Researcher: This site on DNA-directed RNA polymerase subunit omega mixes acidic, basic and hydrophobic side chains, largely along loops. How does an antibody Fv match such varied chemistry?

The target sequence is: MLNPPLNQLTSQIKSKYLIATTAAKRAREIDEQPETELLSEYHSFKPVGRALEEIADGKIRPVISSDYYGKE

The starting Fv is: VH: EVQLVQSGAEVKKPGESLKISCKGSGYTFTSYFMAWVRQMPGKGLEWMGMINLQSGGTRYSPSFQGQVTISADKSITTAYLQWSSLKASDTAMYYCARLRTRGGRFDLYWGQGTLVTVSS VL: DIVMTQTPLSSPVTLGQPASISCRSSQSLDLGYIVTELSWLQQRPGQPPRLLIYKVSNRASGVPDRFSGSGAGTDFTLKISRVEAEDVGVYYCMQDYKGLFTFGGGTKVEIK

Folding the sequences together gives this model.
Amino acid sequence: MLNPPLNQLTSQIKSKYLIATTAAKRAREIDEQPETELLSEYHSFKPVGRALEEIADGKIRPVISSDYYGKE
Amino acid sequence: EVQLVQSGAEVKKPGESLKISCKGSGYTFTSYFMAWVRQMPGKGLEWMGMINLQSGGTRYSPSFQGQVTISADKSITTAYLQWSSLKASDTAMYYCARLRTRGGRFDLYWGQGTLVTVSS
Amino acid sequence: DIVMTQTPLSSPVTLGQPASISCRSSQSLDLGYIVTELSWLQQRPGQPPRLLIYKVSNRASGVPDRFSGSGAGTDFTLKISRVEAEDVGVYYCMQDYKGLFTFGGGTKVEIK
Repeated sequence: MLNPPLNQLTSQIKSKYLIATTAAKRAREIDEQPETELLSEYHSFKPVGRALEEIADGKIRPVISSDYYGKE
Repeated sequence: EVQLVQSGAEVKKPGESLKISCKGSGYTFTSYFMAWVRQMPGKGLEWMGMINLQSGGTRYSPSFQGQVTISADKSITTAYLQWSSLKASDTAMYYCARLRTRGGRFDLYWGQGTLVTVSS
Repeated sequence: DIVMTQTPLSSPVTLGQPASISCRSSQSLDLGYIVTELSWLQQRPGQPPRLLIYKVSNRASGVPDRFSGSGAGTDFTLKISRVEAEDVGVYYCMQDYKGLFTFGGGTKVEIK
């Protein structure tokens, strides 16, 4: 399954580092609780691929510090 | 021409089971969530839960967890809401709604509703 | 859980005059790791609801331009620039968070 194009990801989160850390965090959440999916349809079967699709669709803000996202 | 057609009105007694349906046509059924929404007489809208029609995964509002079952049959593009034992407080209008959230778009299209009356 | 509070409960309006409906969330919708979106629904008498506005200010297909949405944070507004007879009904704000939807209590728009 193809991941979303990089330019689609960077249009949502400018930093490739933050894309990777945010996707890793979201992938763990999907793996632990698959019912938390944010899209009505996915192309990827894998949690990391699904996390990248959610980022590309603008469903997730980047994770920078625990103080900033403490309201999850 | 997109259609969501719900099953007809029901008159039931407390303790009876019930399964109501919502048939979708004119679109790719598995590209959407299907949600169920309750509207008690004279009251507002309450989200009950939804099913991911691609995966079959279900999610319920805490108020409705364990109270109803949401399911679907992809082969006939139909979603279901069912009770094992109805209560008088289940008297309400029940809507299905298809939901797509992908591609920067949010789409929510509603069925006509099914009136369920539960009384002695 | 996010609570959505609508005001007023009822808005009697003279035909051709504006109407304004407020929706307040118990927490900011602009913050948080998961993006949340604010939508508005219309339910005409005896009809199912229909989507009017999504993502705060985007009109759904077929919705007249007299309907507009605005807001940020905890405060959101639906405006009808000139109320027509067909606009009678109940309006709901709605938000979703991780696929859990919450509705406001509704605002009835009626012609006085």

Modeller: All structures and outcomes here are computed predictions, so real binding may differ. Binder residues carry HC or LC for heavy or light chain, and the others are the target's. Numbering is sequential along each chain.

Researcher: What happens with HC F33N and HC R100I?

Modeller: By the model, binding is about as likely as before, so the start remains the running best. HC Phe33 lies against Leu39 and Ser40, whereas asparagine reaches only Ser40. HC Arg100's salt bridge to Glu41 also goes. New contacts elsewhere, including a backbone hydrogen bond from HC Gly104 to Asp57, may compensate.

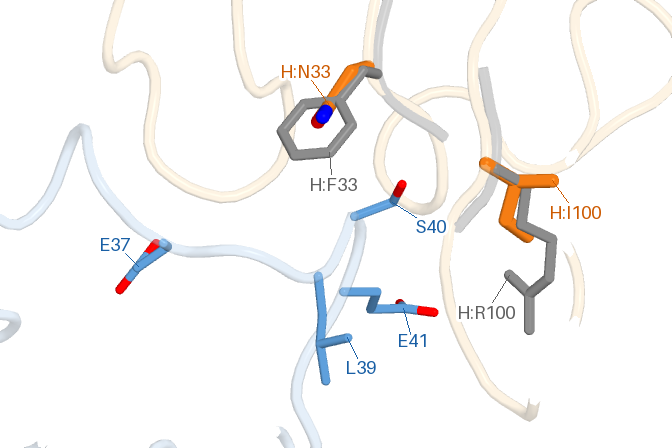
HC F33N and HC R100I near Leu39, Ser40 and Glu41, with old side chains gray, new ones orange and target residues blue. Each close-up shows one of several predicted models, with close polar atoms joined by dashes; the text counts only contacts that most of the models share.

Researcher: And HC Q54Y and HC S55Y with LC Y33H?

Modeller: The predicted odds hardly move, and the variant is set aside. HC Tyr54 gives up glutamine's contacts with Glu41 and Tyr42, while HC Tyr55 gains a hydrogen bond to Arg50. LC His33 preserves tyrosine's hydrogen bonds to Glu29 and Arg61, with less packing. Gains and losses may cancel.

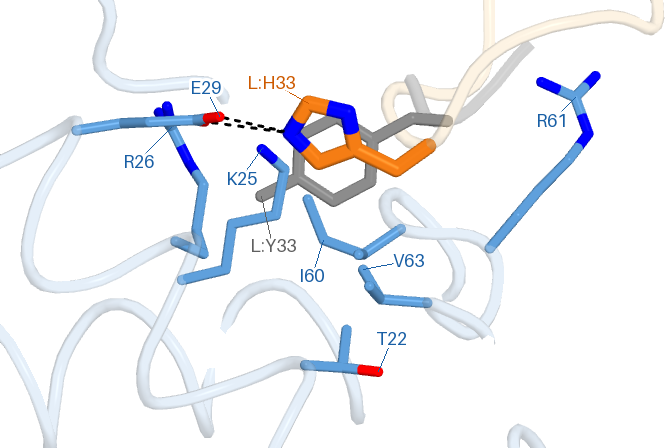
LC Y33H among Lys25, Glu29, Arg61 and Val63.

Researcher: What about HC G57I with HC R100Y?

Modeller: This variant is more likely to bind, by the model, and becomes the running best. Where glycine has no stable contact, HC Ile57 rests against Pro34 and Glu35. HC Tyr100 trades the Glu41 salt bridge for packing against that residue. Burying more surface plausibly helps, though neither mutation can take sole credit.

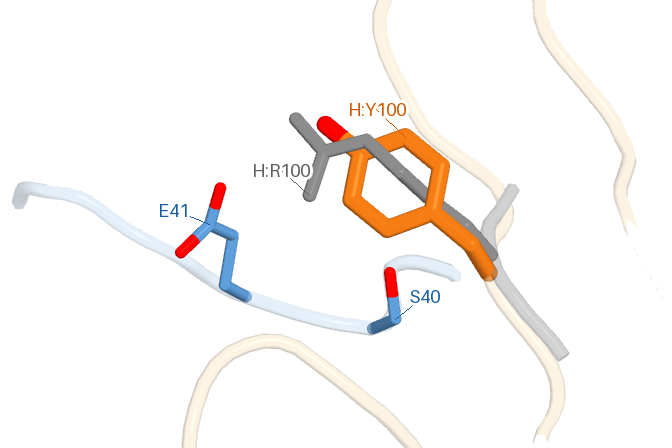
HC R100Y beside Ser40 and Glu41.

Researcher: How do HC T101W and HC G104H fare on that background?

Modeller: The model makes binding less likely, so both are dropped. HC Trp101 retains the backbone bonds to Ser40, but loses threonine's hydrogen bond to Lys59 and shifts its packing from Leu39 to Leu38 and Lys59. HC His104 finds no lasting partner. The loop may accommodate this much bulk poorly.

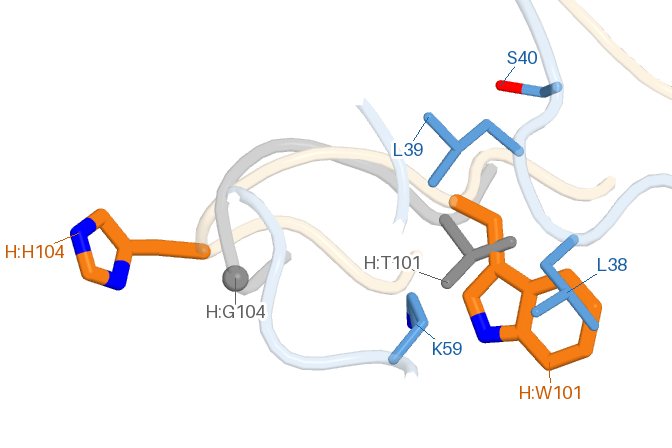
HC T101W and HC G104H with Leu38, Leu39, Ser40 and Lys59.

Researcher: And HC S31A, HC N52R and HC T101H together?

Modeller: Predicted binding becomes more likely, and all three enter the running best. HC Arg52 replaces asparagine's glancing contacts with a Glu37 salt bridge and packing against Ser40 and Tyr42, perhaps outweighing its closeness to positive Arg50. HC His101 leans on Lys59 and keeps the hydrogen bond there. HC Ala31 loses serine's bond to Glu41, but its backbone bonds to Ser40.

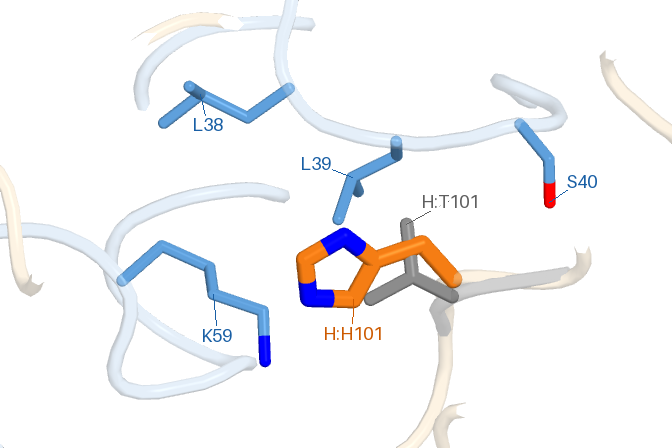
HC T101H near Leu39, Ser40 and Lys59.

Researcher: What comes of HC T58D with LC G32V?

Modeller: The modelled chance of binding is much the same, and neither is kept. HC position 58 only grazes Glu35 either way. LC position 32 bonds to Arg61 through its backbone, which valine also manages.

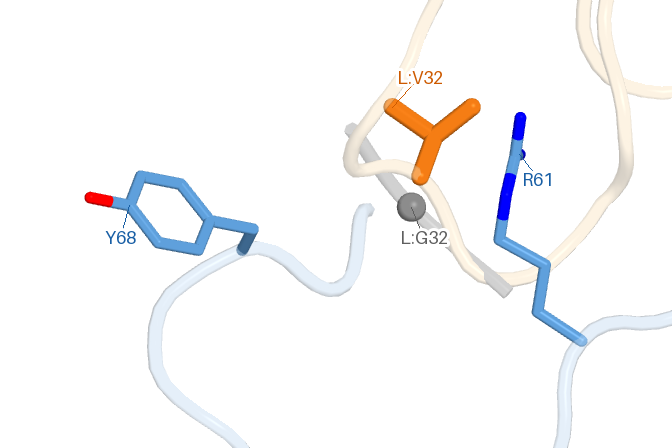
LC G32V beside Arg61 and Tyr68.

Researcher: And HC A31S with HC I57L?

Modeller: It is about level in the prediction, so the running best stands. HC Ser31 regains its hydrogen bond to Glu41, while HC Leu57 holds Pro34 but loses Glu35, possibly an even trade.

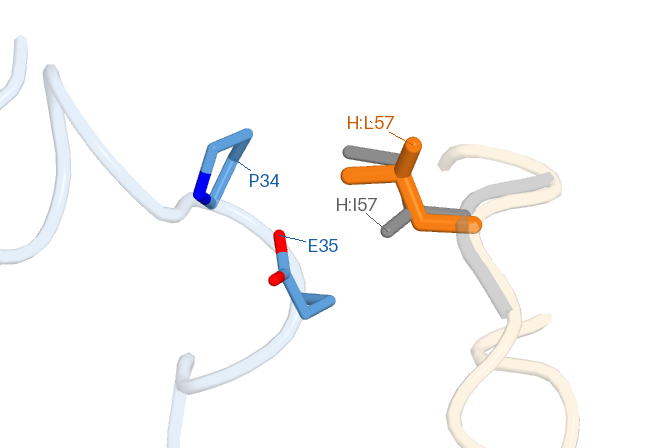
HC I57L next to Pro34 and Glu35.

Researcher: What do HC R102H and LC Y33T do?

Modeller: They leave the Fv less likely to bind, by the model, and are discarded. HC Arg102 forms a salt bridge with Glu53 and hydrogen bonds to His43 and the Glu41 backbone; histidine merely sits against Leu39. LC Thr33 retains Arg61 and Val63 but loses Lys25, Glu29 and Ile60. Shorter reach at either position could be responsible.

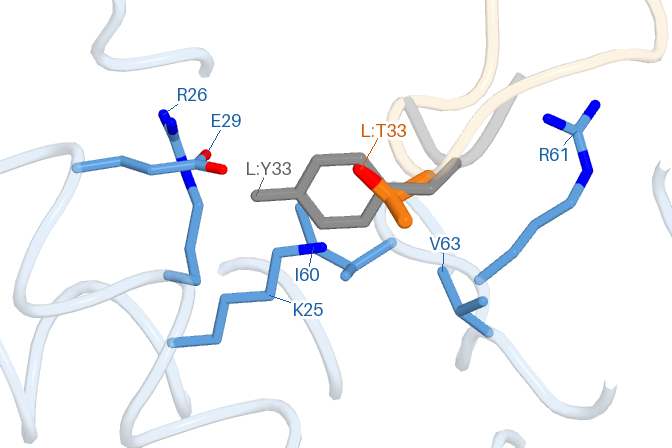
LC Y33T with Lys25, Glu29, Ile60 and Val63.

Researcher: How about HC L99F and LC Y33E?

Modeller: Binding is predicted to be less likely, so neither carries forward. HC position 99 stays marginal. LC Glu33 gains a salt bridge to Lys25, but sacrifices the ring's packing and puts negative charge near Glu29, which probably costs more.

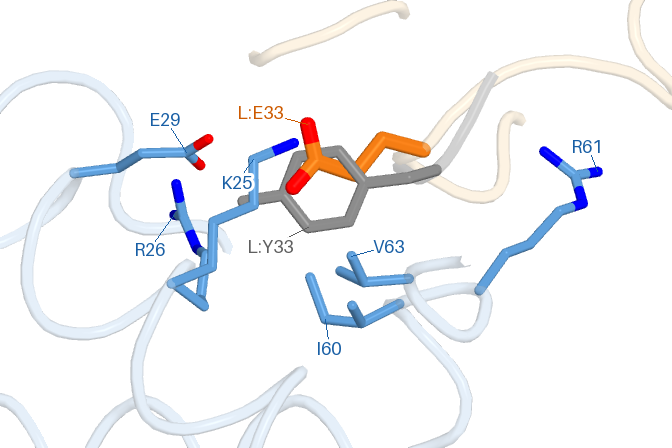
LC Y33E near Lys25, Glu29 and Arg61.

Researcher: And LC Y33V with LC I34D?

Modeller: This pair is far less likely to bind, by the model, and is dropped. LC Val33 keeps none of tyrosine's contacts, even the backbone bond to Arg61. LC Asp34 loses isoleucine's packing against Arg26 and Leu38, and LC Gly32 releases Arg61 too. That suggests this stretch of the loop loosens as a unit.

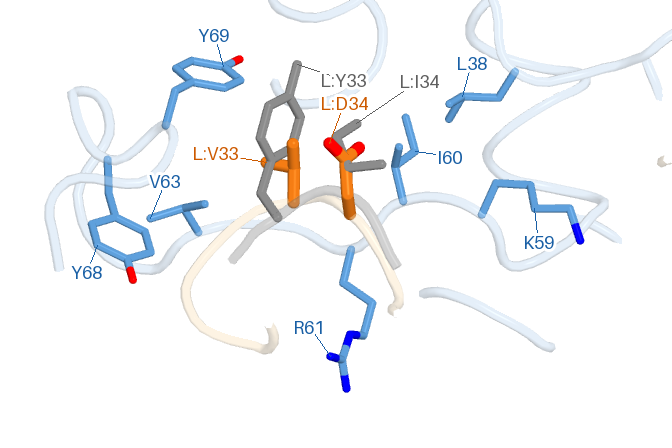
LC Y33V and LC I34D with Leu38, Ile60, Arg61 and Val63.

Researcher: What follows from HC Y32L and LC G32W?

Modeller: The computed likelihood of binding falls sharply, leaving the running best in place. HC Leu32 still skims Ser40, and LC Trp32 keeps the backbone bond to Arg61. Neighbouring contacts with Ser40 and Glu41 reshuffle, but the contacts do not clearly explain so large a drop.

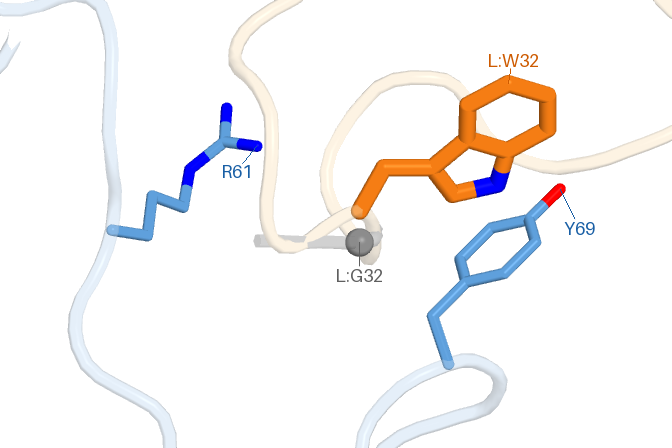
LC G32W beside Arg61 and Tyr69.

Researcher: And HC Y100V, HC H101M and LC V35Y?

Modeller: The model sees no real difference, and none is adopted. HC Tyr100 has little contact to lose in this background. HC Met101 lets go of Lys59 but retains the Ser40 bonds, while LC Tyr35 keeps its bond to Lys59 and adds packing against Ile60. The retained bonds use the binder's backbone, which may explain the tolerance.

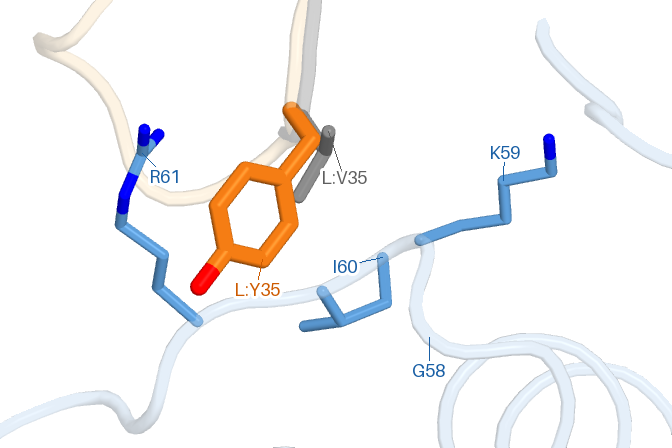
LC V35Y along Lys59, Ile60 and Arg61.

Researcher: What about HC R52Q with HC H101V?

Modeller: By the model, this variant is more likely to bind, and it takes over as the running best. HC Gln52 swaps the salt bridge for hydrogen bonds to Glu37 and the Leu39 backbone, removing a positive charge near Arg50. HC Val101 leaves Lys59 for hydrophobic Leu39, keeping the Ser40 bonds. HC Arg59 also gains bonds to the Glu35 and Glu37 backbones. Less repulsion and a closer fit may both contribute.

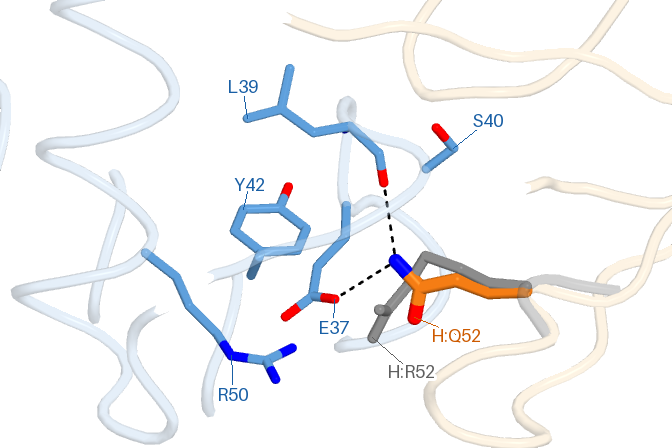
HC R52Q among Glu37, Leu39, Tyr42 and Arg50.

Researcher: How do HC R59Q, HC Y100F and LC V35L compare with that?

Modeller: They lower the predicted chance of binding and are left out. HC Gln59 holds Glu35 but loses the Glu37 backbone. In this background HC Tyr100 touches and hydrogen-bonds to Glu41; phenylalanine, lacking the hydroxyl, does neither. LC Leu35 matches valine's contacts, so the HC mutations seem the likelier cause.

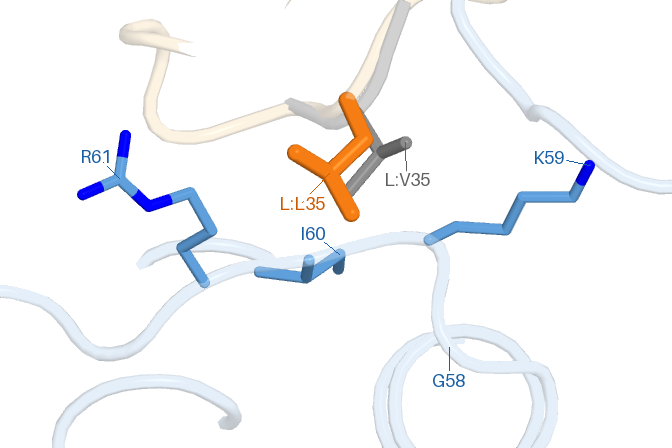
LC V35L near Lys59, Ile60 and Arg61.

Researcher: And HC Y32S with LC I34D?

Modeller: Less likely to bind, the model says, so the running best holds. HC position 32 remains peripheral, while LC Asp34 again forfeits packing against Arg26 and Leu38, and HC Val101 slips off Leu39. A carboxylate probably suits Leu38 poorly, but both variants replacing HC Tyr32 also decline, so the blame is unresolved.

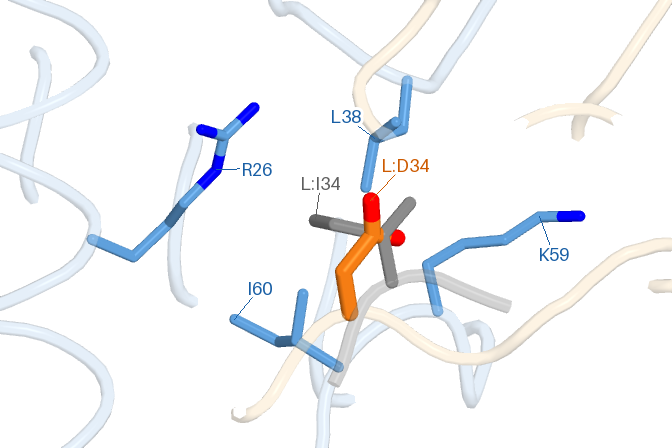
LC I34D with Arg26, Leu38, Lys59 and Ile60.

Researcher: Which design comes out best overall?

Modeller: The one carrying HC S31A, HC N52Q, HC G57I, HC R100Y and HC T101V, with LC unchanged. By the model it is far more likely to bind than the start, and its interface is confidently predicted.

Its sequence is: VH: EVQLVQSGAEVKKPGESLKISCKGSGYTFTAYFMAWVRQMPGKGLEWMGMIQLQSGITRYSPSFQGQVTISADKSITTAYLQWSSLKASDTAMYYCARLYVRGGRFDLYWGQGTLVTVSS VL: DIVMTQTPLSSPVTLGQPASISCRSSQSLDLGYIVTELSWLQQRPGQPPRLLIYKVSNRASGVPDRFSGSGAGTDFTLKISRVEAEDVGVYYCMQDYKGLFTFGGGTKVEIK

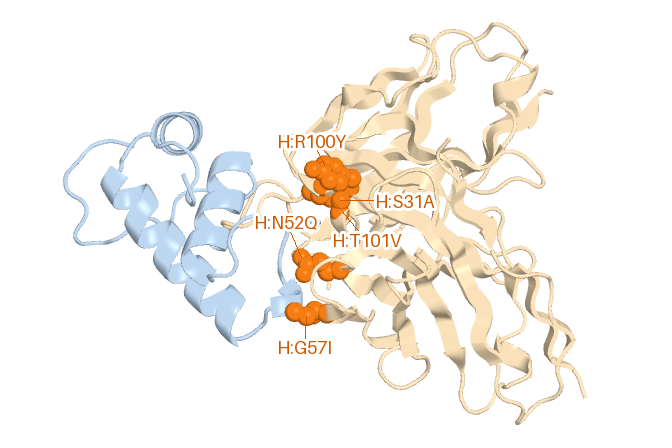
The final complex, with the target pale blue, the binder pale orange and side chains that differ from the start as orange spheres.

Researcher: So what does this target want from a binder?

Modeller: The predictions favor backbone pairing with two target loops: HC position 101 with Ser40, and LC positions 33 and 35 with Arg61 and Lys59. Around it they favor a hydrogen-bonding ring at LC position 33 for Lys25 and Glu29, and branched hydrophobic side chains: LC Ile34 at Leu38, HC Val101 at Leu39 and HC Ile57 at Pro34. The preferred polar partners are neutral HC Gln52 for Glu37, HC Arg59 for the nearby backbone, HC Tyr100 for Glu41 and HC Arg102 for Glu53.

Because mutations come in groups, individual preferences are inferences. Still, the predictions argue against small or acidic residues at LC position 33, aspartate at LC position 34, shortening those arginines, replacing HC Tyr32, tryptophan at LC position 32, and adding bulk at HC positions 101 and 104 together.